# Side-chain edits in an antibody Fv against a SnoaL-like domain-containing protein

The target is a SnoaL-like domain-containing protein, with this sequence: MSLEQNKNRAIAFYEMAYNGNPKKAIENFVGKEYIQHNPHVEDGTLGFINYFERMHAEYPNKSIEFVRCIAEGDLVALHTHQTWPDQDEYVTMDFFKFDDNGKICEHWDVIQQISKVSKNLNTMY

The starting design is an antibody Fv: VH: QVQLVQSGAEVKKPGASVKVSCKAFGYKVTIGYIHWVRQAPGQGLEWVGWIHFSIGVTNYAQKFQGRVTMTRDTSISTAYMELSRLRSDDTAVYYCARGYSIIGPFDIWGQGTMVTVSS VL: DIQMTQSPSSVSASVGDRVTIACRASESISNYLNWYQQRPGKAPQLLIYAARNLQSGVPSRFSGSGSGTDFTLTINSLQPEDFATYYCQQSFQLNTTFGGGTKLEIK

Predicted structure:
């Protein structure tokens, strides 16, 4: 599968899930398995769906901006800036692994709340 | 006022390439997508592909894979579509259009660019 | 790719008439169906999104309905400016597709 196709699949998957369509995201982009490494999310596709459905119900006015995207081999890395209008802002780094059929099968992330204090004049994203 | 403004009409010979530009005004283009849609004379709308403006990731319709390249220049808020190895059935008006979300509609359209391919 | 079939391909009608245009998807697209109006020599304009929501500035004589595979656009009390070509579009997949269009002509 091409690296460009994997990039657009990862972006589409995350955007659909984040914007309240996690079932559709799973149906379109995930194959037989989905191995989750975020300790706040239950493993598998059901765990993913439950997490993002709850997140959308609790924070319907959230937003996501895709800042950077790189791909190599069977991995795509996304750098996102997420804004919850009634709460703090976050940056994430997400890795998605693809199987031989171009389906997402595994996910790792780190999530960091944006600091209001910085030693430089640059954003965290 | 929010708008997309495209480059002018082009006349090309078969085998040549064409590059059409689409400049965004009146909004911050960095979050959304620019789609390209063409319309041959007397025919319907045909989606060509999209580019995510901020990060430059693309998705092309199968029919155009290998012949189309979509790029952008973030410093001047401009997207480009280049179509190579032109043939007479590529004669069409080429539109750019804004998609705010990957699954949303195209709410702002450029005025269209006529590309004529003739021997 | 999901195929979108519009019917009829053309329709003749008079000012004041009610017109219904159909759009059918080859598989379910939930409510991810949009309608566009294209006047002669002009770019398309968004009319209805998510099957039934009118875009800002669109007259209330336009309405959309449907879900799944079968959708309709209805124009009540046609006006002279409504004589145009209408396209449906599924935005369910990354590879979006348009219907073949319905040309609405004055009788």
């Amino acid at each position: 599968m091409s690296l460009e196709q994997n990039k657009n699949r990862a972006i589409a998957f995350y955007e659909m899930a984040y914007n309240g369509n996690p079932k559709k995201a799973i149906e379109n982009f995930v194959g037989k398995e989905y191995i989750q490494h975020n300790p706040h999310v239950e493993d598998g596709t059901l765990g993913f769906i439950n997490y993002f459905e709850r997140m959308h119900a609790e924070y319907p006015n959230k937003s996501i901006e895709f800042v950077r995207c790189i791909a190599e081999g069977d991995l795509v890395a996304l750098h996102t800036h997420q804004t919850w209008p009634d709460q703090d802002e976050y940056v994430t780094m997400d890795f998605f692994k693809f199987d031989d059929n171009g389906k997402i099968c595994e996910h790792w992330d780190v999530i960091q709340q944006i600091s209001k204090v910085s030693k430089n004049l640059n954003t965290m994203y | 006022q929010v708008q997309l403004v495209q480059s002018g009409a082009e006349v090309k010979k078969p085998g040549a390439s064409v590059k059409v530009s689409c400049k965004a005004f009146g909004y911050k283009v960095t979050i959304g997508y620019i789609h390209w849609v063409r319309q041959a004379p007397g025919q319907g709308l045909e989606w060509v592909g999209w580019i995510h403006f901020s990060i430059g990731v693309t998705n092309y319709a199968q029919k155009f894979q290998g012949r189309v390249t979509m790029t952008r220049d973030t410093s001047i808020s401009t997207a480009y579509m280049e179509l190579s190895r032109l043939r007479s059935d590529d004669t069409a008006v080429y539109y750019c259009a804004r998609g705010y979300s990957i699954i949303g509609p195209f709410d702002i359209w450029g005025q269209g660019t006529m590309v004529t391919v003739s021997s | 790719d999901i195929q979108m079939t519009q019917s009829p391909s053309s329709v003749s009608a008079s000012v004041g008439d009610r017109v219904t245009i159909a759009c059918r998807a080859s598989e379910s697209i939930s409510n991810y169906l949009n309608w566009y109006q294209q006047r002669p020599g002009k770019a398309p304009q968004l009319l209805i999104y998510a099957a039934r929501n009118l875009q800002s500035g669109v007259p209330s004589r336009f309405s959309g309905s449907g879900s799944g595979t079968d959708f309709t656009l209805t124009i009540n009390s046609l006006q002279p400016e409504d004589f145009a070509t209408y396209y449906c579009q599924q935005s369910f997949q990354l590879n979006t597709t348009f219907g073949g269009g319905t040309k609405l002509e004055i009788k």

The site of interest combines two kinds of surface. Target helices supply E4, K7, N8, R9, I11, A12, E15, M16, K24, N28 and F29, with N21 in a loop, and a strand supplies I64 through C69. Charged and amide side chains are thus interspersed with hydrophobic ones such as I11, M16, F66 and V67.

Every structure and outcome here comes from a computed prediction of the interface, not from measurement. Residues are numbered sequentially along each chain, without an antibody numbering scheme. Each variant is made from the best design so far, the current lead, and compared with it. At first that is the starting design, which the prediction cannot place reliably on the target.

## 1. Heavy-chain Y33W

Heavy-chain Y33W, in CDR-H1, comes out behind the starting design in the prediction. Tryptophan keeps the position aromatic but removes the hydroxyl and adds a wider ring system. Either change could matter, but neither design has a dependable pose, so the setback cannot be traced to a contact. The tyrosine stays.

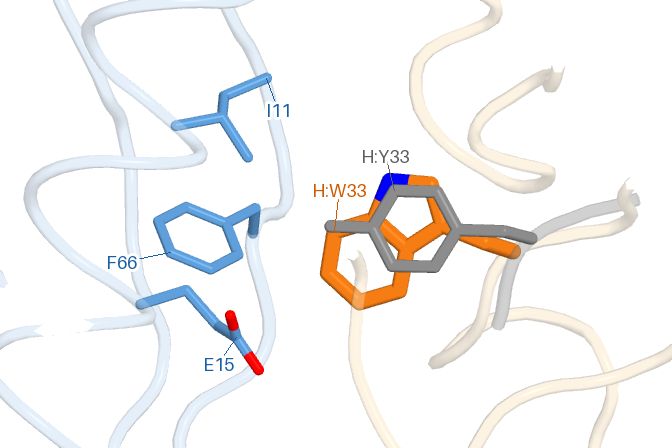
Heavy-chain Y33W with target I11, E15 and F66, showing the old side chain in gray, the new one in orange and the target residues in blue. Only one of the repeated predictions is pictured each time, with dashes for its possible hydrogen bonds; the description keeps to bonds found in a majority of the models.

## 2. Heavy-chain I103R

With heavy-chain I103R, the design falls behind the current lead. This edit turns a compact hydrophobic residue in CDR-H3 into a long, positively charged one, which generally needs water or a polar partner around its tip. The Fv's placement is uncertain with either residue, so whether that cost applies here is unclear. Isoleucine is retained.

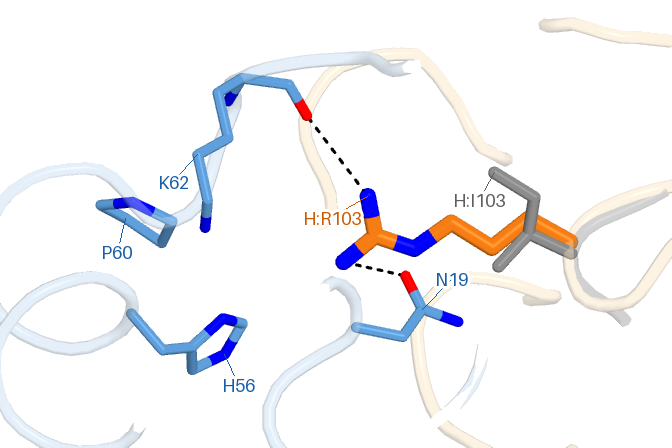
Heavy-chain I103R, with the old binder laid onto the new pose and target N19, H56, P60 and K62 drawn.

## 3. Heavy-chain S101D

The prediction puts heavy-chain S101D behind the current lead. Aspartate brings a negative charge into CDR-H3 where serine offers a small, neutral hydroxyl. The complex remains poorly defined, leaving no trustworthy contacts to explain the result, and the edit is dropped.

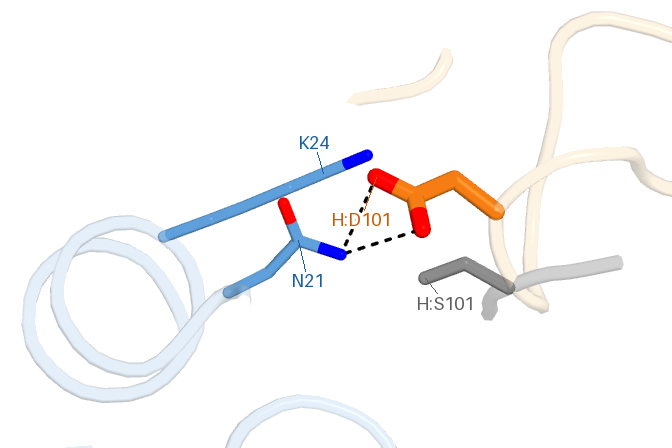
Heavy-chain S101D, with the old binder laid onto the new pose and target N21 and K24 drawn.

## 4. Heavy-chain G56E

Heavy-chain G56E, in CDR-H2, also trails the current lead. Glycine can adopt backbone angles that are costly for other residues, so glutamate might disturb the loop as well as adding charge. That is an inference from general chemistry, since neither version docks convincingly. The position remains glycine.

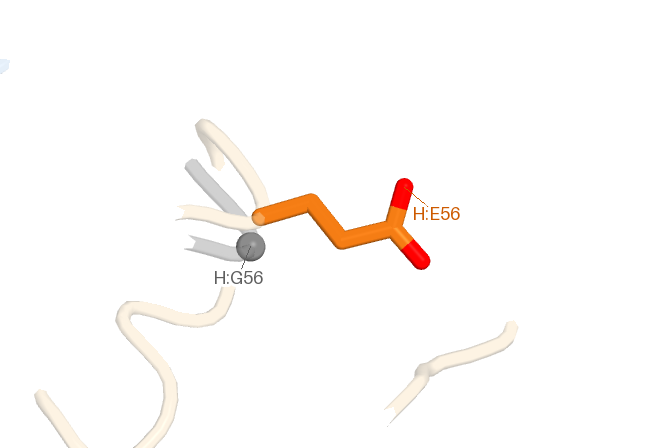
Heavy-chain G56E, with no target residue near enough to be drawn.

## 5. Heavy-chain I31Y

The variant carrying heavy-chain I31Y comes out behind and is set aside. Tyrosine gives CDR-H1 a broad ring and a hydrogen-bonding group, both common in antibody interfaces. Here they do not settle the Fv onto the target, and the structures offer no firm reason for the decline.

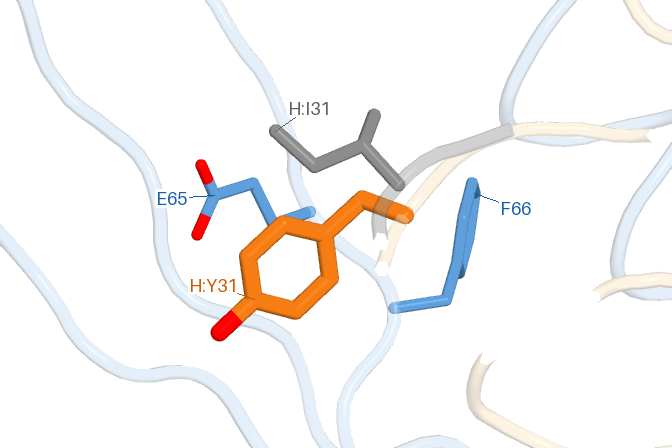
Heavy-chain I31Y, shown with target E65 and F66.

## 6. Light-chain S91W

Light-chain S91W lands behind the current lead. It puts the largest side chain in place of one of the smallest in CDR-L3, which could crowd the neighboring loops, although the pose is too uncertain before and after to tell. The starting design remains the current lead.

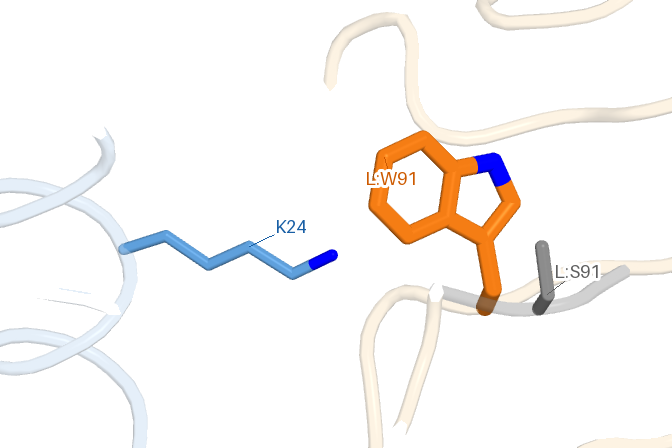
Light-chain S91W, shown with target K24.

## 7. Heavy-chain I55V

Heavy-chain I55V comes out ahead in the prediction and becomes the current lead. The Fv now takes up a well-defined position, with heavy-chain V55 in CDR-H2 lying against the target strand at F66, V67, R68 and C69.

Valine and isoleucine are both hydrophobic and both branch at the beta carbon, but valine is one carbon smaller. A plausible reading is that space along the strand is tight, and the shorter side chain lets the loop seat while still covering nonpolar surface. There is no reliable isoleucine pose against which to check that idea.

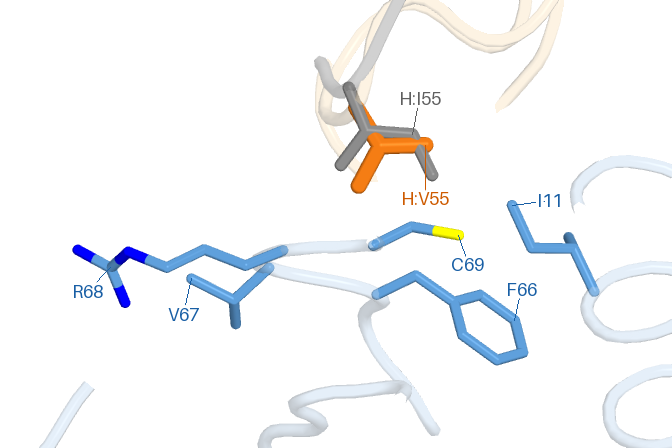
Heavy-chain I55V, shown with target I11, F66, V67, R68 and C69.

## 8. Light-chain Y32F

Light-chain Y32F finishes about level with the current lead. The CDR-L1 tyrosine hydrogen-bonds to target N21 and rests against target K24. Phenylalanine, lacking the hydroxyl, loses the hydrogen bond but keeps the contact with the lysine. The bond therefore seems to add little, perhaps because water can satisfy the same polar groups. With nothing gained, tyrosine stays.

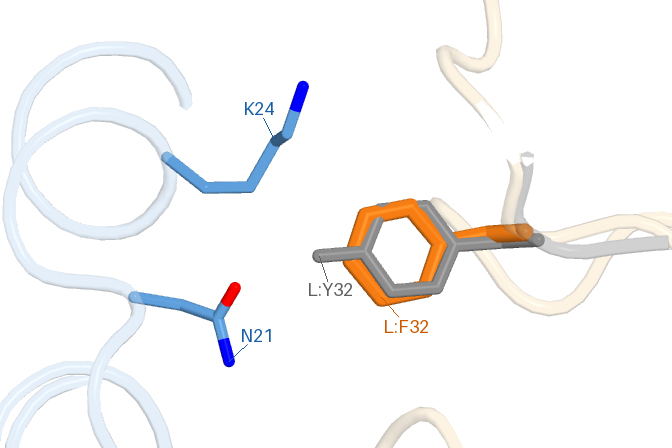
Light-chain Y32F, shown with target N21 and K24.

## 9. Heavy-chain T58Y

Heavy-chain T58Y drops the design far behind. In the current lead, this CDR-H2 threonine makes backbone hydrogen bonds to target E4 and N8, and also bonds to E4 through its side chain. With tyrosine, the prediction no longer finds a dependable pose.

Tyrosine has a hydroxyl too, but carries it much farther from the backbone on a rigid ring. Where the loop lies close enough to a helix for backbone hydrogen bonding, that bulk probably cannot be accommodated. The edit is discarded.

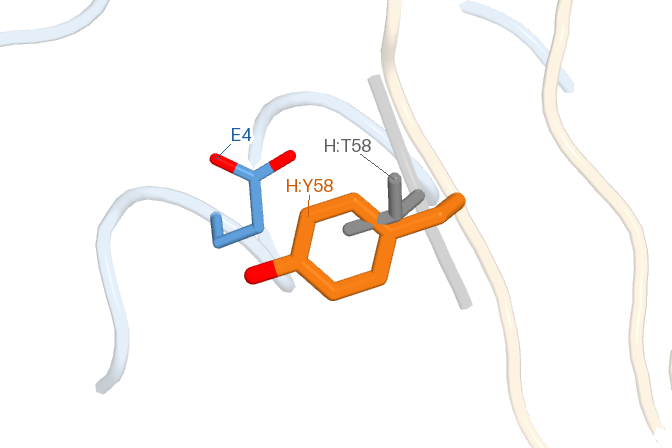
Heavy-chain T58Y, shown with target E4.

## 10. Heavy-chain G56Y

The prediction places heavy-chain G56Y far behind the current lead, so glycine is kept. Heavy-chain G56 only grazes target E4, yet replacing it leaves the whole Fv without a clear placement. Glutamate and tyrosine have now both fared worse here despite their different chemistry. This suggests that glycine matters for the loop shape or close approach it permits, even though it contributes little direct contact.

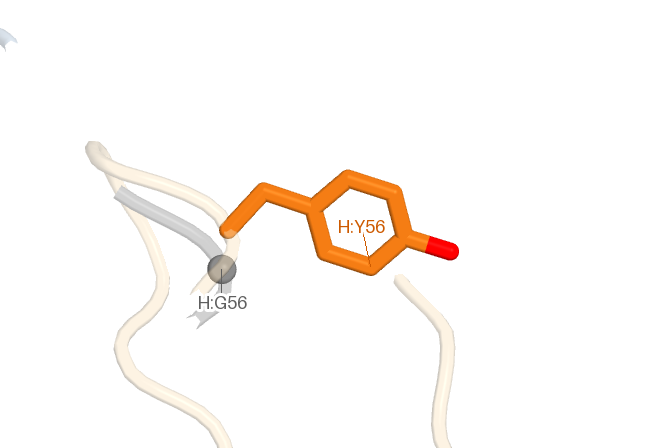
Heavy-chain G56Y, with no target residue close enough to appear.

## 11. Heavy-chain S54K/light-chain S30D

Together, heavy-chain S54K/light-chain S30D come out far ahead, and both edits pass into the current lead. In CDR-H2, heavy-chain S54 hydrogen-bonds to the backbone of target F66, and the lysine gives up that bond to lie against target V67. In CDR-L1, light-chain S30 has no consistent partner, whereas the aspartate forms a salt bridge with target K24.

Each change makes chemical sense. Lysine's long aliphatic stem can cover a hydrophobic side chain, and aspartate complements a positive charge on the target. Because they arrive together, the gain cannot be assigned to either alone.

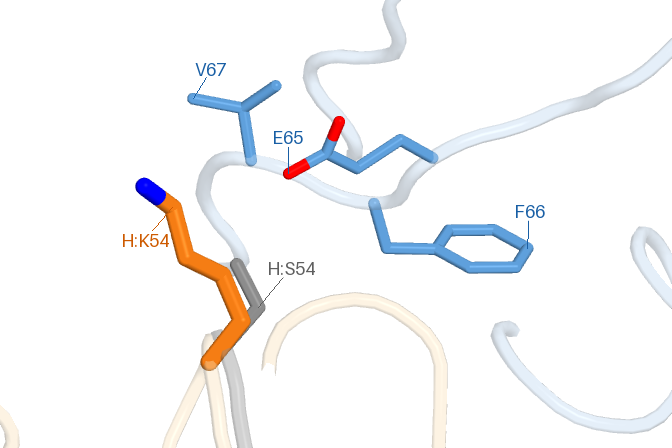
Heavy-chain S54K, shown with target E65, F66 and V67.

## 12. Heavy-chain V55F/I102W

Heavy-chain V55F/I102W falls far behind, and neither edit is kept. In the current lead, heavy-chain V55 fits against target F66 through C69. Heavy-chain I102, in CDR-H3, nestles against target A12, E15 and M16 and makes a backbone hydrogen bond to E15. With the aromatic replacements, the pose becomes unreliable.

Both positions stay hydrophobic, so size and shape are the likelier problem. Crowding at heavy-chain position 55 would agree with the preference for valine over isoleucine, but either edit, or both, could be responsible.

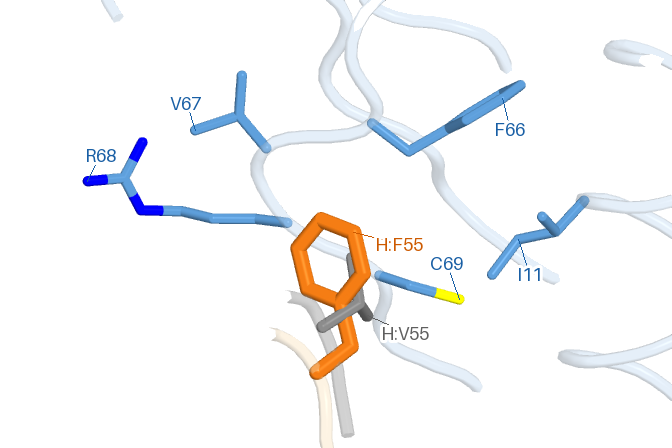
Heavy-chain V55F, shown with target I11, F66, V67, R68 and C69.

## 13. Light-chain F92V

Light-chain F92V moves the design ahead and is carried forward in the current lead. The CDR-L3 phenylalanine leans on target K24. Valine preserves that contact and adds a backbone hydrogen bond to target N28, while heavy-chain I103 gains a contact with target N21.

Valine's side chain cannot hydrogen-bond, so its effect is presumably indirect. Removing the ring may let the loop sit closer to the helix, with a small adjustment that extends to CDR-H3.

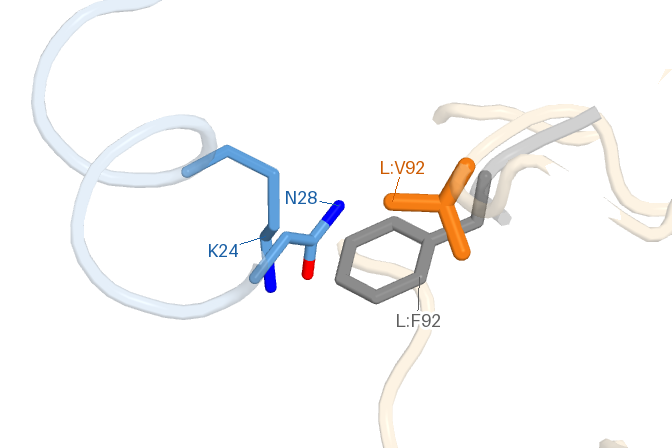
Light-chain F92V, shown with target K24 and N28.

## 14. Heavy-chain K54R

Heavy-chain K54R leaves the prediction essentially unchanged. In the current lead, the lysine now forms a salt bridge with target E65 as well as touching V67, and arginine does both. Nearby, heavy-chain I31 gains a contact with target E65, while heavy-chain K28 loses its salt bridge to that glutamate. Either long, basic side chain appears to suit this part of the strand, and the neighboring changes may offset each other. Lysine is retained.

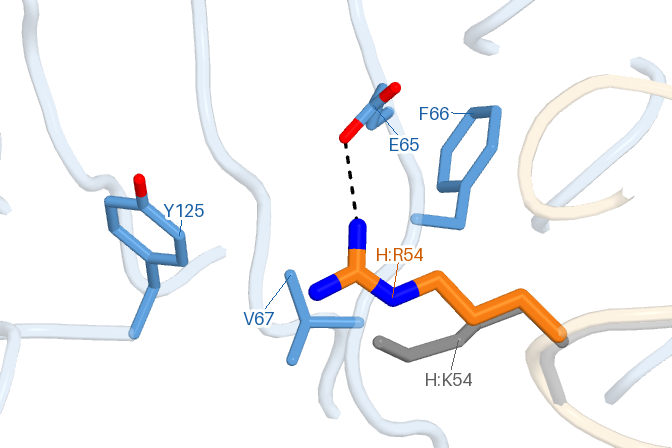
Heavy-chain K54R, shown with target E65, F66, V67 and Y125.

## 15. Light-chain Y32F

Made on the updated current lead, light-chain Y32F again comes out about even. The hydrogen bond to target N21 disappears, and this time the phenylalanine ring touches both N21 and K24. The same result in two backgrounds strengthens the inference that the hydroxyl is dispensable, though neither variant tests the need for the ring. The current lead keeps its tyrosine.

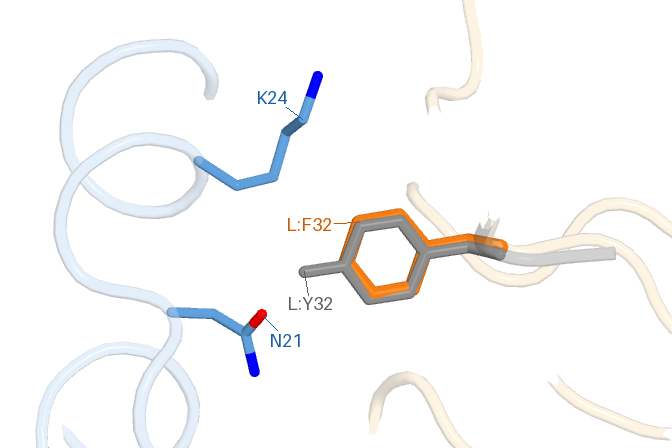
Light-chain Y32F, with target N21 and K24 drawn alongside.

## 16. Heavy-chain N59W

With heavy-chain N59W, the variant ends up far behind and is not taken further. The CDR-H2 asparagine sits against target N8, and tryptophan leaves the complex without a well-defined arrangement. Target N8 also contacts heavy-chain V57 and T58, so a large indole may disrupt several closely spaced interactions at once.

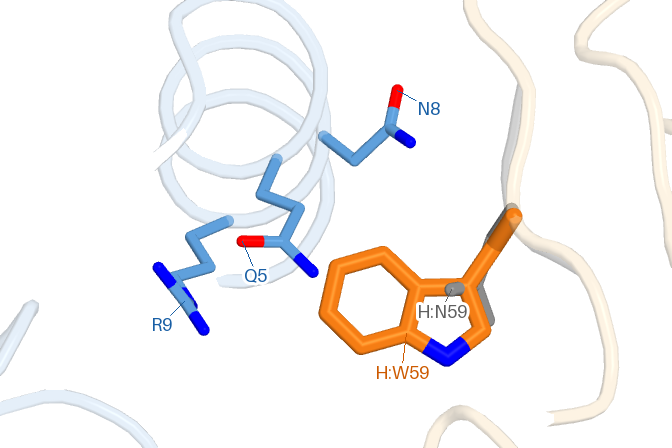
Heavy-chain N59W, shown with target Q5, N8 and R9.

## 17. Heavy-chain V57Q/T58S

Heavy-chain V57Q/T58S comes out far behind in the prediction, and the current lead stands. Heavy-chain V57 tucks against target K7, N8, I11 and C69, spanning helix and strand, while heavy-chain T58 hydrogen-bonds to target E4 and N8. After the edits, the Fv cannot be placed with confidence.

Glutamine puts a longer, polar side chain into a partly hydrophobic spot. Serine keeps the hydroxyl but loses the branching that may steady the loop. Neither edit is tested alone, so their shares of the loss are unknown.

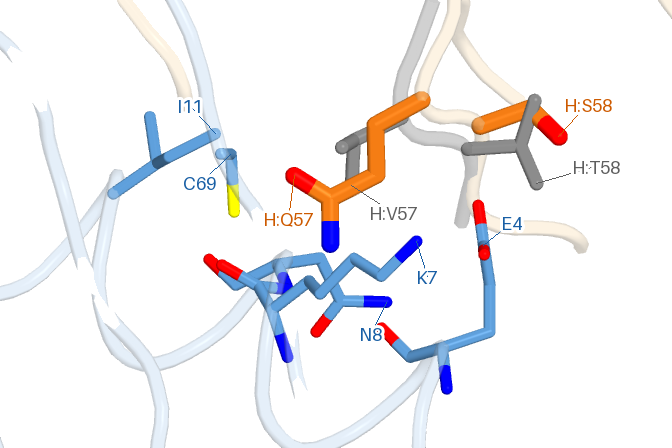
Heavy-chain V57Q/T58S, with the variant laid onto the earlier design's pose and target E4, K7, N8, I11 and C69 drawn.

## The overall best design

The best design is variant 13, which carries heavy-chain S54K/I55V and light-chain S30D/F92V: VH: QVQLVQSGAEVKKPGASVKVSCKAFGYKVTIGYIHWVRQAPGQGLEWVGWIHFKVGVTNYAQKFQGRVTMTRDTSISTAYMELSRLRSDDTAVYYCARGYSIIGPFDIWGQGTMVTVSS VL: DIQMTQSPSSVSASVGDRVTIACRASESIDNYLNWYQQRPGKAPQLLIYAARNLQSGVPSRFSGSGSGTDFTLTINSLQPEDFATYYCQQSVQLNTTFGGGTKLEIK

It comes out far ahead of the starting design and has a confidently predicted interface, though whether it really binds is unknown.

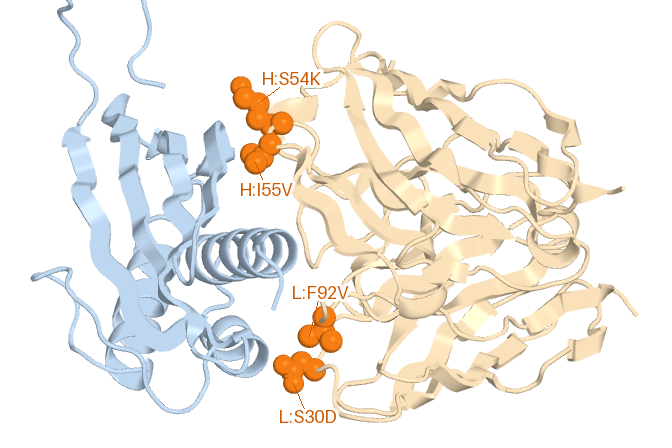
The whole final complex, with the target in pale blue, the binder in pale orange and the side chains that differ from the start as orange spheres.

## What this target wants from a binder

The predictions favor a compact CDR-H2 fitted against the target's first helix and the strand. That means valines at heavy-chain 55 and 57 for the surface around target I11, F66 and C69, with glycine between them. Heavy-chain T58 supplies hydrogen bonds to target E4 and N8, and heavy-chain W50 and N59 also rest against N8.

Around this core, the favored design pairs opposite charges. Lysine or arginine at heavy-chain 54 meets target E65 and V67, and aspartate at light-chain 30 meets target K24, although the gain from adding these charges is seen only jointly. Heavy-chain K28 and T30 also engage target E65.

Along the helices and loop, heavy-chain Y33 hydrogen-bonds to target E15, and heavy-chain I102 and I103 provide aliphatic cover around target M16. Valine is preferred to phenylalanine at light-chain 92, while tyrosine and phenylalanine serve about equally at light-chain 32. Light-chain L94 contacts target R9 and F29, but no variant tests it.

The predictions chiefly disfavor added bulk in the close-fitting stretch from heavy-chain 55 to 59, where every variant containing a new aromatic residue falls far behind. They favor modest side chains where the loops approach the target, and charged ones where an opposite charge is within reach.